An acidic residue, an aspartate in the target's C-terminal loop just ahead of a phenylalanine, is the most distinctive feature of this site: it offers a negative charge beside exposed aromatic surface. The target is Host attachment protein from Gammaproteobacteria, and the binder is an antibody Fv made of a VH and a VL. All structures and outcomes described here come from computation; nothing is measured.

Target sequence: MSKVWVVAADGSRAQILESPNRVGPLKPVSRLQHPEARMKDSELYADAPGRAFDSAGTGRHAMENEVDAKKMESVRFAKQLCSFLQEKSRAGAFDKLVLAAAPQFLGLLRDNLDKNVREKISAEVDKDLANERPDDIRGHLPDFLY

Starting design, VH then VL: VH: EVQLVESGGGLIQPGGSLRLSCAASGFTFDNYPTSWVRQAPGKGLEWVSVIKLADRTNYADSVKGRFTISRDNSKNTLYLQMSSLRAEDTAVYYCARANEDGSWYWGQGTMVTVSS VL: DIQMTQSPFTLSASVGDRVTITCRASQSIFKYLNWYQQKPGKAPKLLIYAASSLQSGVPSRFSGSESGTDFTLTISSLQPEDFATYYCQQYGSHPWTFGQGTKVEIK

Predicted structure:
Amino acid sequence: MSKVWVVAADGSRAQILESPNRVGPLKPVSRLQHPEARMKDSELYADAPGRAFDSAGTGRHAMENEVDAKKMESVRFAKQLCSFLQEKSRAGAFDKLVLAAAPQFLGLLRDNLDKNVREKISAEVDKDLANERPDDIRGHLPDFLY
Amino acid sequence: EVQLVESGGGLIQPGGSLRLSCAASGFTFDNYPTSWVRQAPGKGLEWVSVIKLADRTNYADSVKGRFTISRDNSKNTLYLQMSSLRAEDTAVYYCARANEDGSWYWGQGTMVTVSS
Amino acid sequence: DIQMTQSPFTLSASVGDRVTITCRASQSIFKYLNWYQQKPGKAPKLLIYAASSLQSGVPSRFSGSESGTDFTLTISSLQPEDFATYYCQQYGSHPWTFGQGTKVEIK
């Protein structure tokens, strides 16, 4: 019997859940967060130096910089999450891994996981389930986790 | 000894109703995905319905709204309630239960014939 | 619904031949594909699960492989007991669906 971990993640948070087998229910075992990837629009528009009176020409560049910054923070979170998974894999915490995230973030995870962890991936679900309850997450996953 | 035994098949008129049963021995259904699969005479296999963890269910489009799968774990029995039966529902109906290792236990099947 | 396009529908072969049966899924099912063998009057028997995993008790002459949405069952050296109908079945998305079947006959 293989112990299964399920990672339900977006660019700023992840739930780590465990099933004892390929068909079982999920129990939470950990959470990871990277709140910098959720930078508030109001903080951007309110806190930009000199921007309060400069209502036009700089807004497009600020939005481009904000998108690049959020993307970079999501890349940092993907690296953080992958490092966590790699550490736990070496410690024998799971035998099979299921990833649930939107396609762009799945790509970031695949790009940052080592071969050992990638070989444990038994399923990928192209859905952002990071904020769902464990039972609802389970309902979106394949009936057979491996 | 593990067995799945289907019963409840027979001859029925179009528009009629039947309930199929599948009794398990040697193991329990529990949370394992357990299905009805049918095969019309001389034709291929068609998945009909599954009941799984938390009694969540799925149905083939051809039977949705007419068939209801259920499971009574205290009696270790799977059911298929069929209504508004049509000639195209004529088939051998198999009960199948998924195992941890990816295999399936299968019953012997029960024949349902829908004819005027 | 995911359509499983299985080919060929009928295949004539001799004992000892390498036999290849193909299924194509109409959309991604990752590796959630079973291969079944069925003989007349019998329930289906699982050969391969998860596209390439050999079921316990199934001879090693059976193998499965995948490339994208294309799945292949291979019998490396056909035996007399392998004359049967073979079905692929996807379980990656509901409703689960089968291919139409491939009947393997004695040449």

Numbering runs sequentially along each chain as shown. The aspartate is target D143. In the starting design, VH K52 forms a salt bridge with it, VL H94 hydrogen-bonds to it and VL W96 packs against it. Next to it, target F144 meets VH P33, A98 and W104 and VL Y91 and W96. VH L53 covers target P25 and R138, while VL F30, K31 and Y32 reach the strand around S122 and A123. Each design below is compared with the current lead, which at first is this starting design.

The first edit is VH K52E, in CDR-H2. K52 packs on target D143 and pairs with its negative charge. The design ranks far lower, a large predicted loss, and the lead is unchanged. E52 has no reliable modelled placement. The likely reason is charge: glutamate and D143 are both negative and should repel.

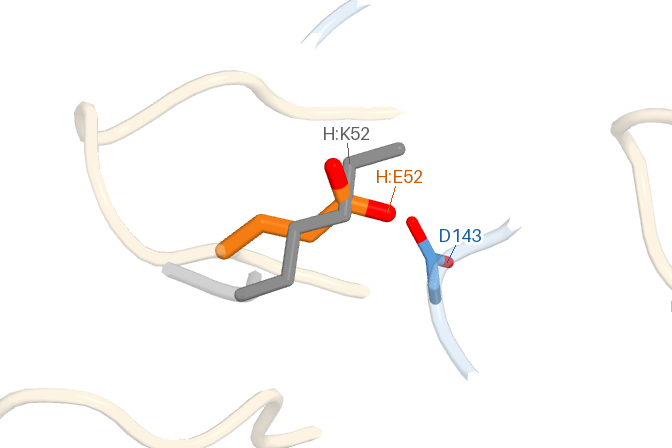
VH K52E beside target D143, with the old side chain in gray, the new one in orange and the target in blue. The close-ups each come from a single predicted structure, whose polar contacts are dashed; the text follows the consensus of the predictions, so the two can differ.

The next design carries VH R56N/N99E. R56, in CDR-H2, lies loosely near target D135, R138 and G139; N99, in CDR-H3, hydrogen-bonds to R22 through its own backbone. The design ranks level with the lead, so neither edit is kept. N56 holds no steady contact, and E99 only grazes R22. Since the old R56 contacts are weak too, little may be lost there, but the pair can't be separated.

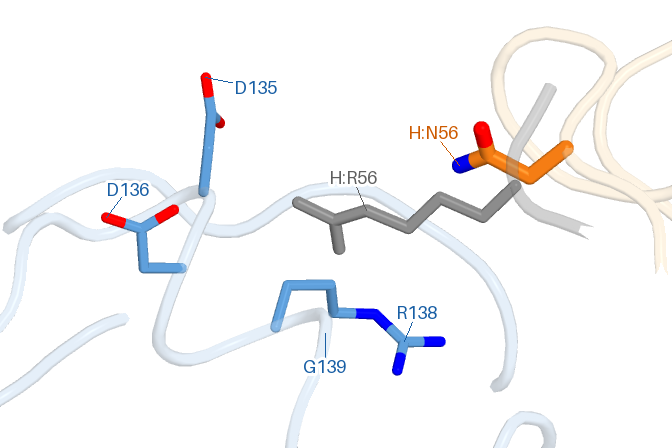
VH R56N near target D135, D136, R138 and G139.

VH G102E/VL Y32N changes both chains. G102, in CDR-H3, lies close to target R22 with little real contact, whereas Y32, in CDR-L1, packs on A123 and P142. No clear predicted change follows, and the lead stays. E102 now packs on R22 and Y146, but N32 keeps only a slight touch on P142. A gain near the positive R22 may offset the loss of an aromatic ring, though this design can't show it.

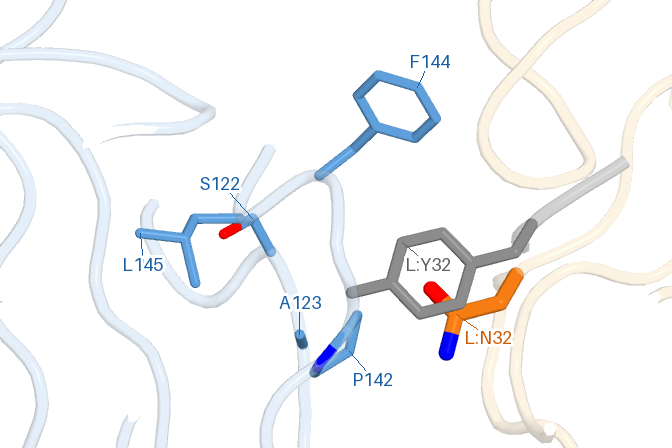
VL Y32N near target S122, A123, P142, F144 and L145.

Two CDR-H2 edits come next, VH L53W/R56P. L53 packs on target P25 and R138, and R56 sits loosely by D135, R138 and G139. This design ranks lower, and the lead is retained. Neither W53 nor P56 is placed with confidence, so there are no new contacts to interpret. Tryptophan's much larger side chain may not fit where leucine does, but the proline could equally be responsible.

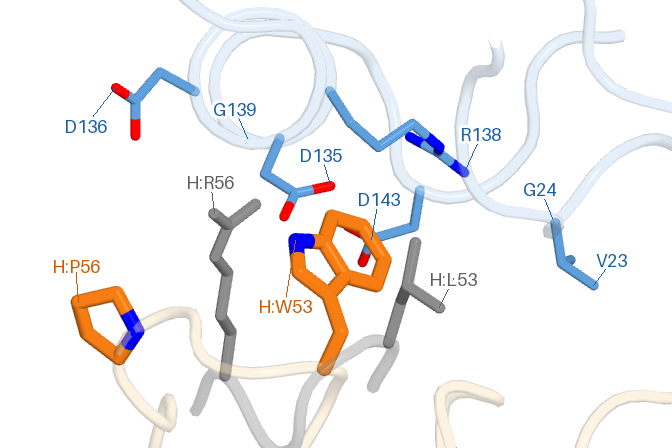
VH L53W/R56P near target V23, G24, D135, D136, R138, G139 and D143.

VH L53I/R56L revisits the same two positions, with the same starting contacts: L53 on target P25 and R138, R56 loosely near D135, R138 and G139. Again there is a predicted loss, and neither edit is carried forward. The model again gives no dependable position for either residue. Leucine at 56 puts an oily side chain near acidic D135, a plausible cost, but the isoleucine may share the blame.

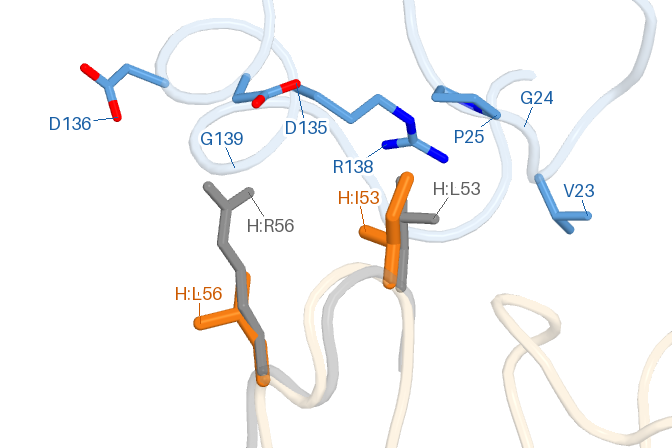
VH L53I/R56L near target V23, G24, P25, D135, D136, R138 and G139.

VH P33A/R56L pairs the same R56 edit with one in CDR-H1. P33 packs on target V23 and F144; R56 is the loose neighbor of D135, R138 and G139. The design ranks far lower, and the lead stands. Both new residues lack a trustworthy placement. Alanine offers less nonpolar surface than proline to V23 and F144, which may contribute, but the two edits remain entangled.

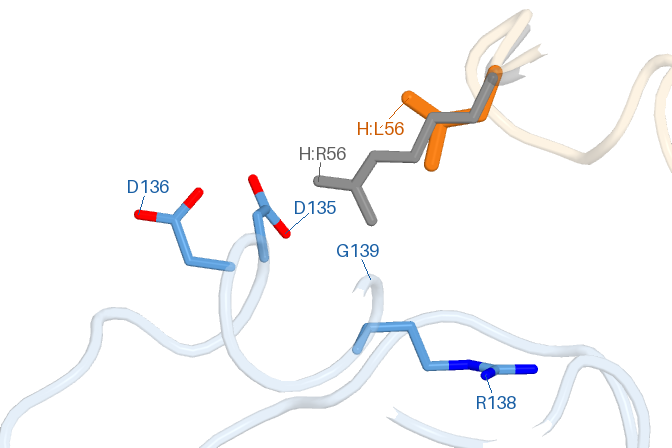
VH R56L laid onto the earlier design's pose, near target D135, D136, R138 and G139.

VL Y91L/W96Y alters CDR-L3. Y91 packs on target F144, and W96 packs on both D143 and F144. This design ranks higher, a plain predicted gain, and both edits enter the current lead. Y96 now packs on D143 and hydrogen-bonds to it, while L91 only brushes P142 and Y146. Elsewhere, VH P33 gains D143, VH L53 gains G24, and the side chain of VL Y32 hydrogen-bonds to the backbone of F144; VH A98 and W104 let go of F144. Tyrosine's polar hydroxyl suits an aspartate, which may help, but the share of each edit is unknown.

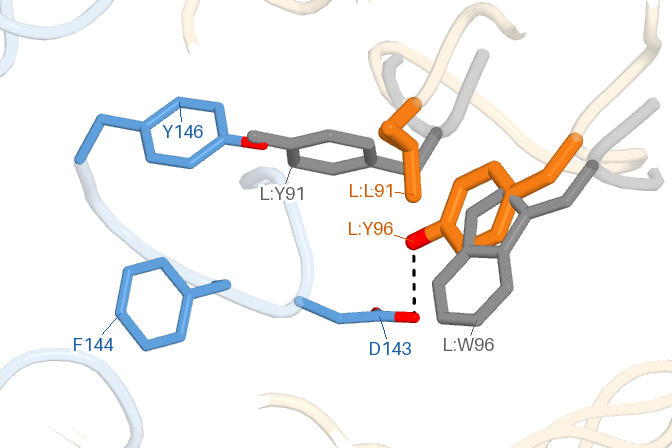
VL Y91L/W96Y near target D143, F144 and Y146.

VH K52R returns to the CDR-H2 residue that packs on target D143 and forms a salt bridge with it. The design ranks higher, and R52 joins the lead. It keeps both the packing and the salt bridge, consistent with a need for positive charge here. What arginine adds over lysine is less clear: VH R56 now packs on G139, but VL N34 loses a hydrogen bond to Y146, and the contacts do not fully explain the gain.

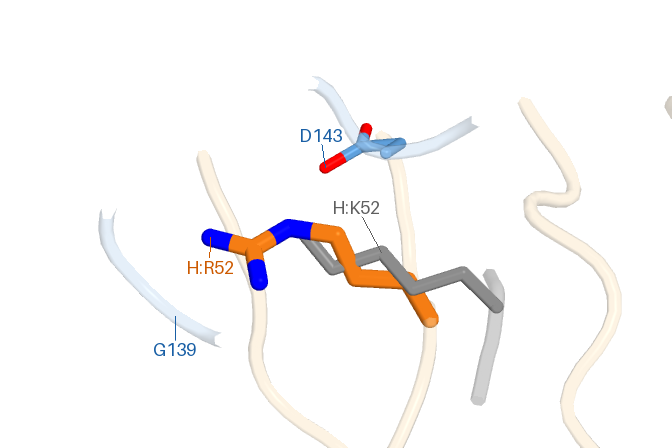
VH K52R near target G139 and D143.

VL F30R changes a CDR-L1 residue that now packs on target I121, S122, A123 and E124. The outcome is a predicted loss, so F30 stays. R30's side chain hydrogen-bonds to the backbone of I121 and S122 and still packs on S122 and A123. VH A98 and E100 also pick up contacts, with F144 and with N21 and R22, while VL K31 loses Y146. Those gains evidently do not compensate; losing the aromatic ring's nonpolar surface is a likely cost.

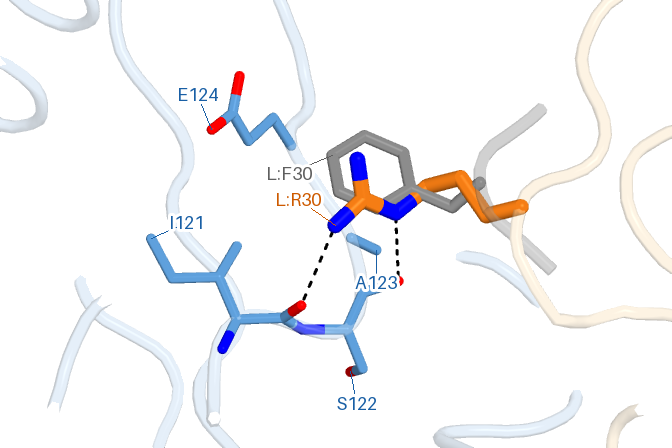
VL F30R near target I121, S122, A123 and E124.

VH A54R/VL G92F fills two small positions. A54, in CDR-H2, has no steady target contact, and G92, in CDR-L3, comes only just within reach of P142. This design ranks higher, and both edits become part of the current lead. R54 forms a salt bridge with D135, and F92 packs on P142; VL F30 gives up I121. Opposite charges at one position and nonpolar surface at the other plausibly both help, though their contributions are not separated here.

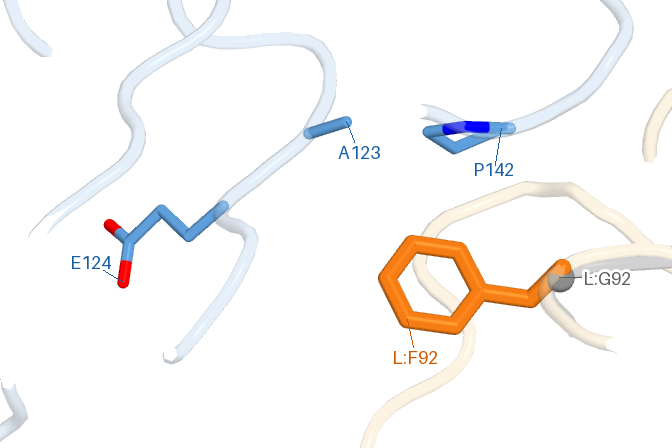
VL G92F near target A123, E124 and P142.

In VH L53F/VL F30H, L53 starts out packed on target G24, P25 and R138, and F30 on S122, A123 and E124. The design neither gains nor loses clearly, and the lead is unchanged. F53 spreads onto D135 and G139 as well. H30 keeps A123 and E124, adding a side-chain hydrogen bond to the backbone of E124. VH N31, R52 and R54 gain packing, but VH R56 loses its hydrogen bond to the backbone of D135 and its packing on G139. The larger ring at 53 may displace as much contact as it adds.

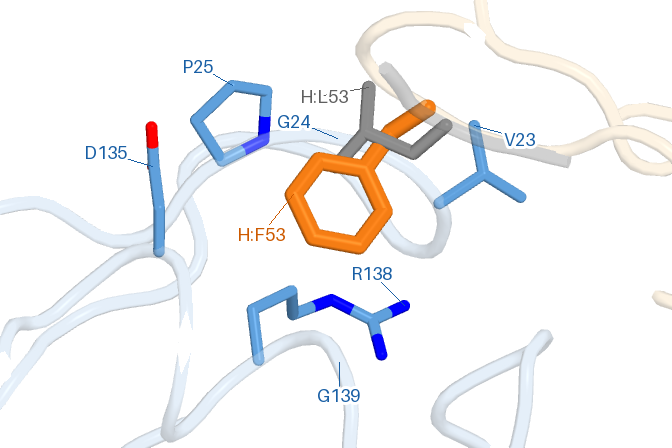
VH L53F near target V23, G24, P25, D135, R138 and G139.

VH P33L/VL Y32P puts a new residue in each CDR1. P33 packs on target V23 and D143. Y32 packs on P142, F144 and Y146, and its side chain hydrogen-bonds to the backbone of F144. A large predicted loss follows, and neither edit is adopted. L33 keeps its contacts and adds F144, but P32 retains only Y146. Proline has no hydroxyl to replace tyrosine's hydrogen bond, a likely cost, although the paired edit leaves the cause open.

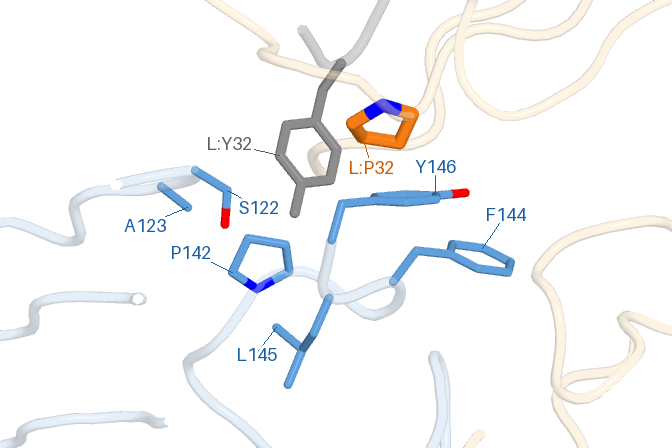
VL Y32P near target S122, A123, P142, F144, L145 and Y146.

VL F30Y/F92H alters two aromatic residues: F30, packed on target S122, A123 and E124, and F92, packed on P142. The design ranks lower, and the lead holds. Y30 actually gains contact, adding I121 and a hydrogen bond to E124. H92 instead trades its P142 packing for a side-chain hydrogen bond to the backbone of E124. Losing nonpolar contact with the proline may outweigh the new polar ones, but the pairing prevents a firm assignment.

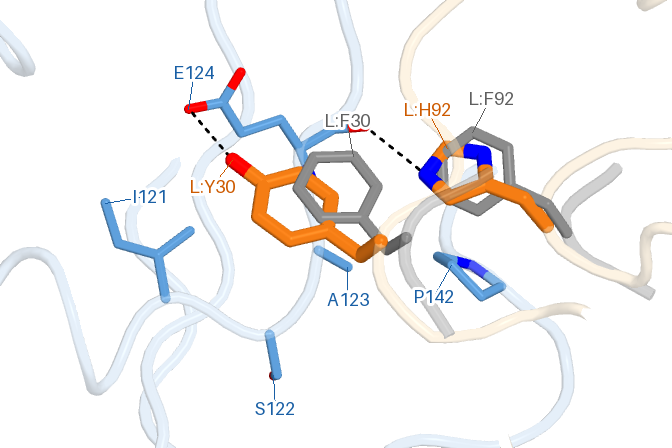
VL F30Y/F92H near target I121, S122, A123, E124 and P142.

VL F92S tests that CDR-L3 position alone, where F92 packs on target P142. It ranks lower, a plain predicted loss, and F92 remains. S92 makes only marginal contact with P142, even as VL F30 regains I121. With no second edit involved, the loss belongs to this change, probably because serine is too small and polar to replace the ring.

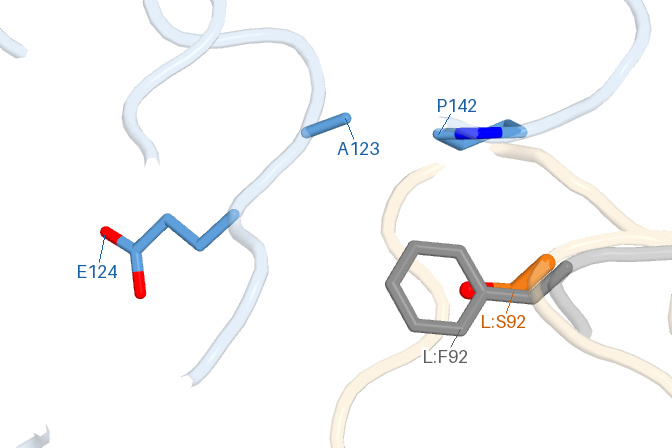
VL F92S near target A123, E124 and P142.

VL F30L/A50V pairs CDR-L1 with CDR-L2. F30 packs on target S122, A123 and E124, and A50 packs on Y146. The design ranks far lower, so the lead is kept. L30 holds only A123, whereas V50 still packs on Y146. The smaller, non-aromatic leucine likely covers the strand less well, but a hidden cost from valine can't be excluded.

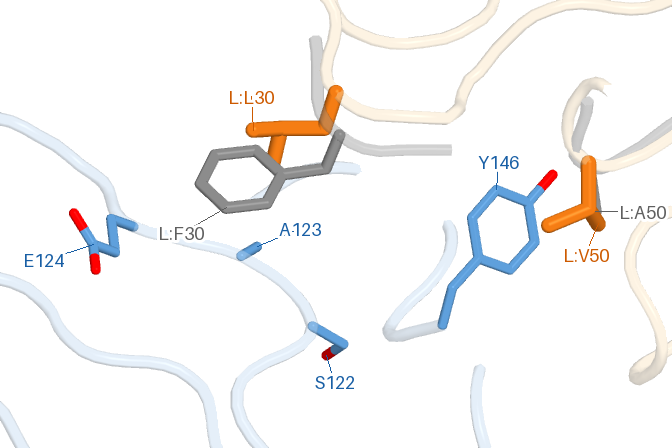
VL F30L/A50V near target S122, A123, E124 and Y146.

VL Y96K replaces the CDR-L3 tyrosine that hydrogen-bonds to target D143. Its predicted rank is essentially that of the lead, and the edit is not carried forward. K96 packs on D143 and forms a salt bridge with it; VH R52 gains G139, and VL Y32's side chain adds a hydrogen bond to the backbone of Y146. Lysine's charge appears to be a fair substitute for tyrosine's hydrogen bond, rather than an improvement on it.

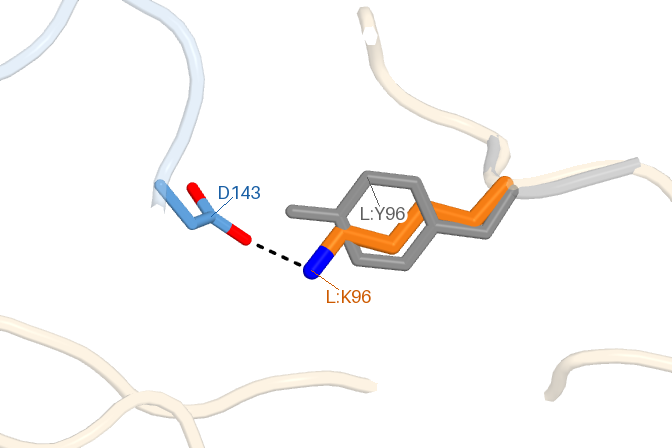
VL Y96K near target D143.

VH V50I/R54Y edits CDR-H2 twice. V50 has slight contact with target D143, and R54 forms a salt bridge with D135. The ranking is again about even, and the lead does not change. I50 keeps its slight contact; Y54 packs on P25 and D135 and hydrogen-bonds to D135, while VH R52 loses packing on D143. Tyrosine's polar and aromatic contacts may roughly balance the lost charge pair.

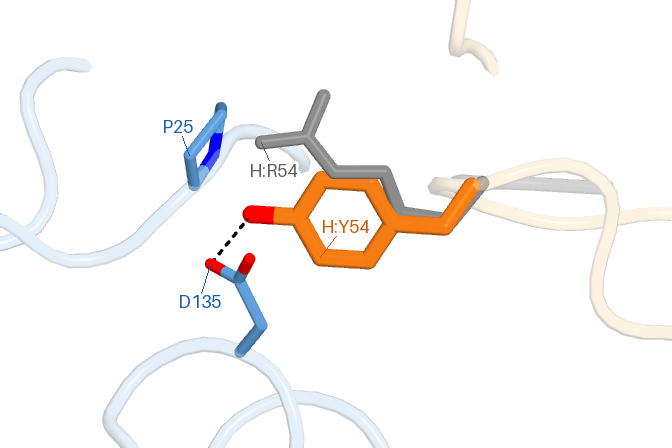
VH R54Y near target P25 and D135.

The best design overall is therefore the lead carrying VH K52R/A54R and VL Y91L/G92F/W96Y, which ranks far higher than the starting design and has a confident predicted interface.

Final design, VH then VL: VH: EVQLVESGGGLIQPGGSLRLSCAASGFTFDNYPTSWVRQAPGKGLEWVSVIRLRDRTNYADSVKGRFTISRDNSKNTLYLQMSSLRAEDTAVYYCARANEDGSWYWGQGTMVTVSS VL: DIQMTQSPFTLSASVGDRVTITCRASQSIFKYLNWYQQKPGKAPKLLIYAASSLQSGVPSRFSGSESGTDFTLTISSLQPEDFATYYCQQLFSHPYTFGQGTKVEIK

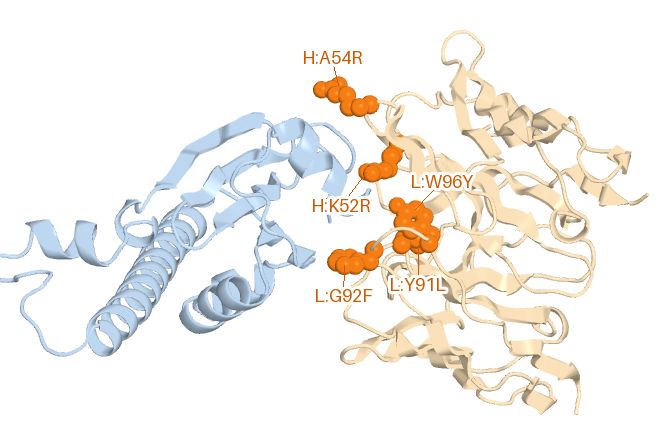
The whole final complex, with the target in pale blue, the binder in pale orange, and the side chains that differ from the starting design as orange spheres.

What the predictions favor is a binder that answers the target's acidic residues while covering the nonpolar surface between them. At VH 52, facing D143, they favor positive charge, arginine over lysine, and strongly disfavor glutamate. VL 96 should also offer D143 a polar partner; tyrosine and lysine rank alike. Near D135, arginine or tyrosine at VH 54 seems acceptable. VH R56 ends up contacting D135, D136 and G139, and designs replacing it with leucine or proline rank lower, though always alongside another edit.

For nonpolar contact, VL 92 favors phenylalanine against P142; serine loses on its own. VL 30 favors an aromatic residue along S122 to E124: arginine alone loses, and leucine loses in a pair, while histidine holds level in another. At VL 32, tyrosine contacts P142, F144 and Y146, and proline there is best avoided, with the caution that it was paired. Leucine at VH 53 suits P25 and R138; phenylalanine may serve, but tryptophan and isoleucine appear only in losing pairs. VH P33 is best left alone, since both designs that change it rank far lower, again with a second edit present. Above all, extra contacts alone do not ensure a better predicted rank: several designs gain some and still fall behind.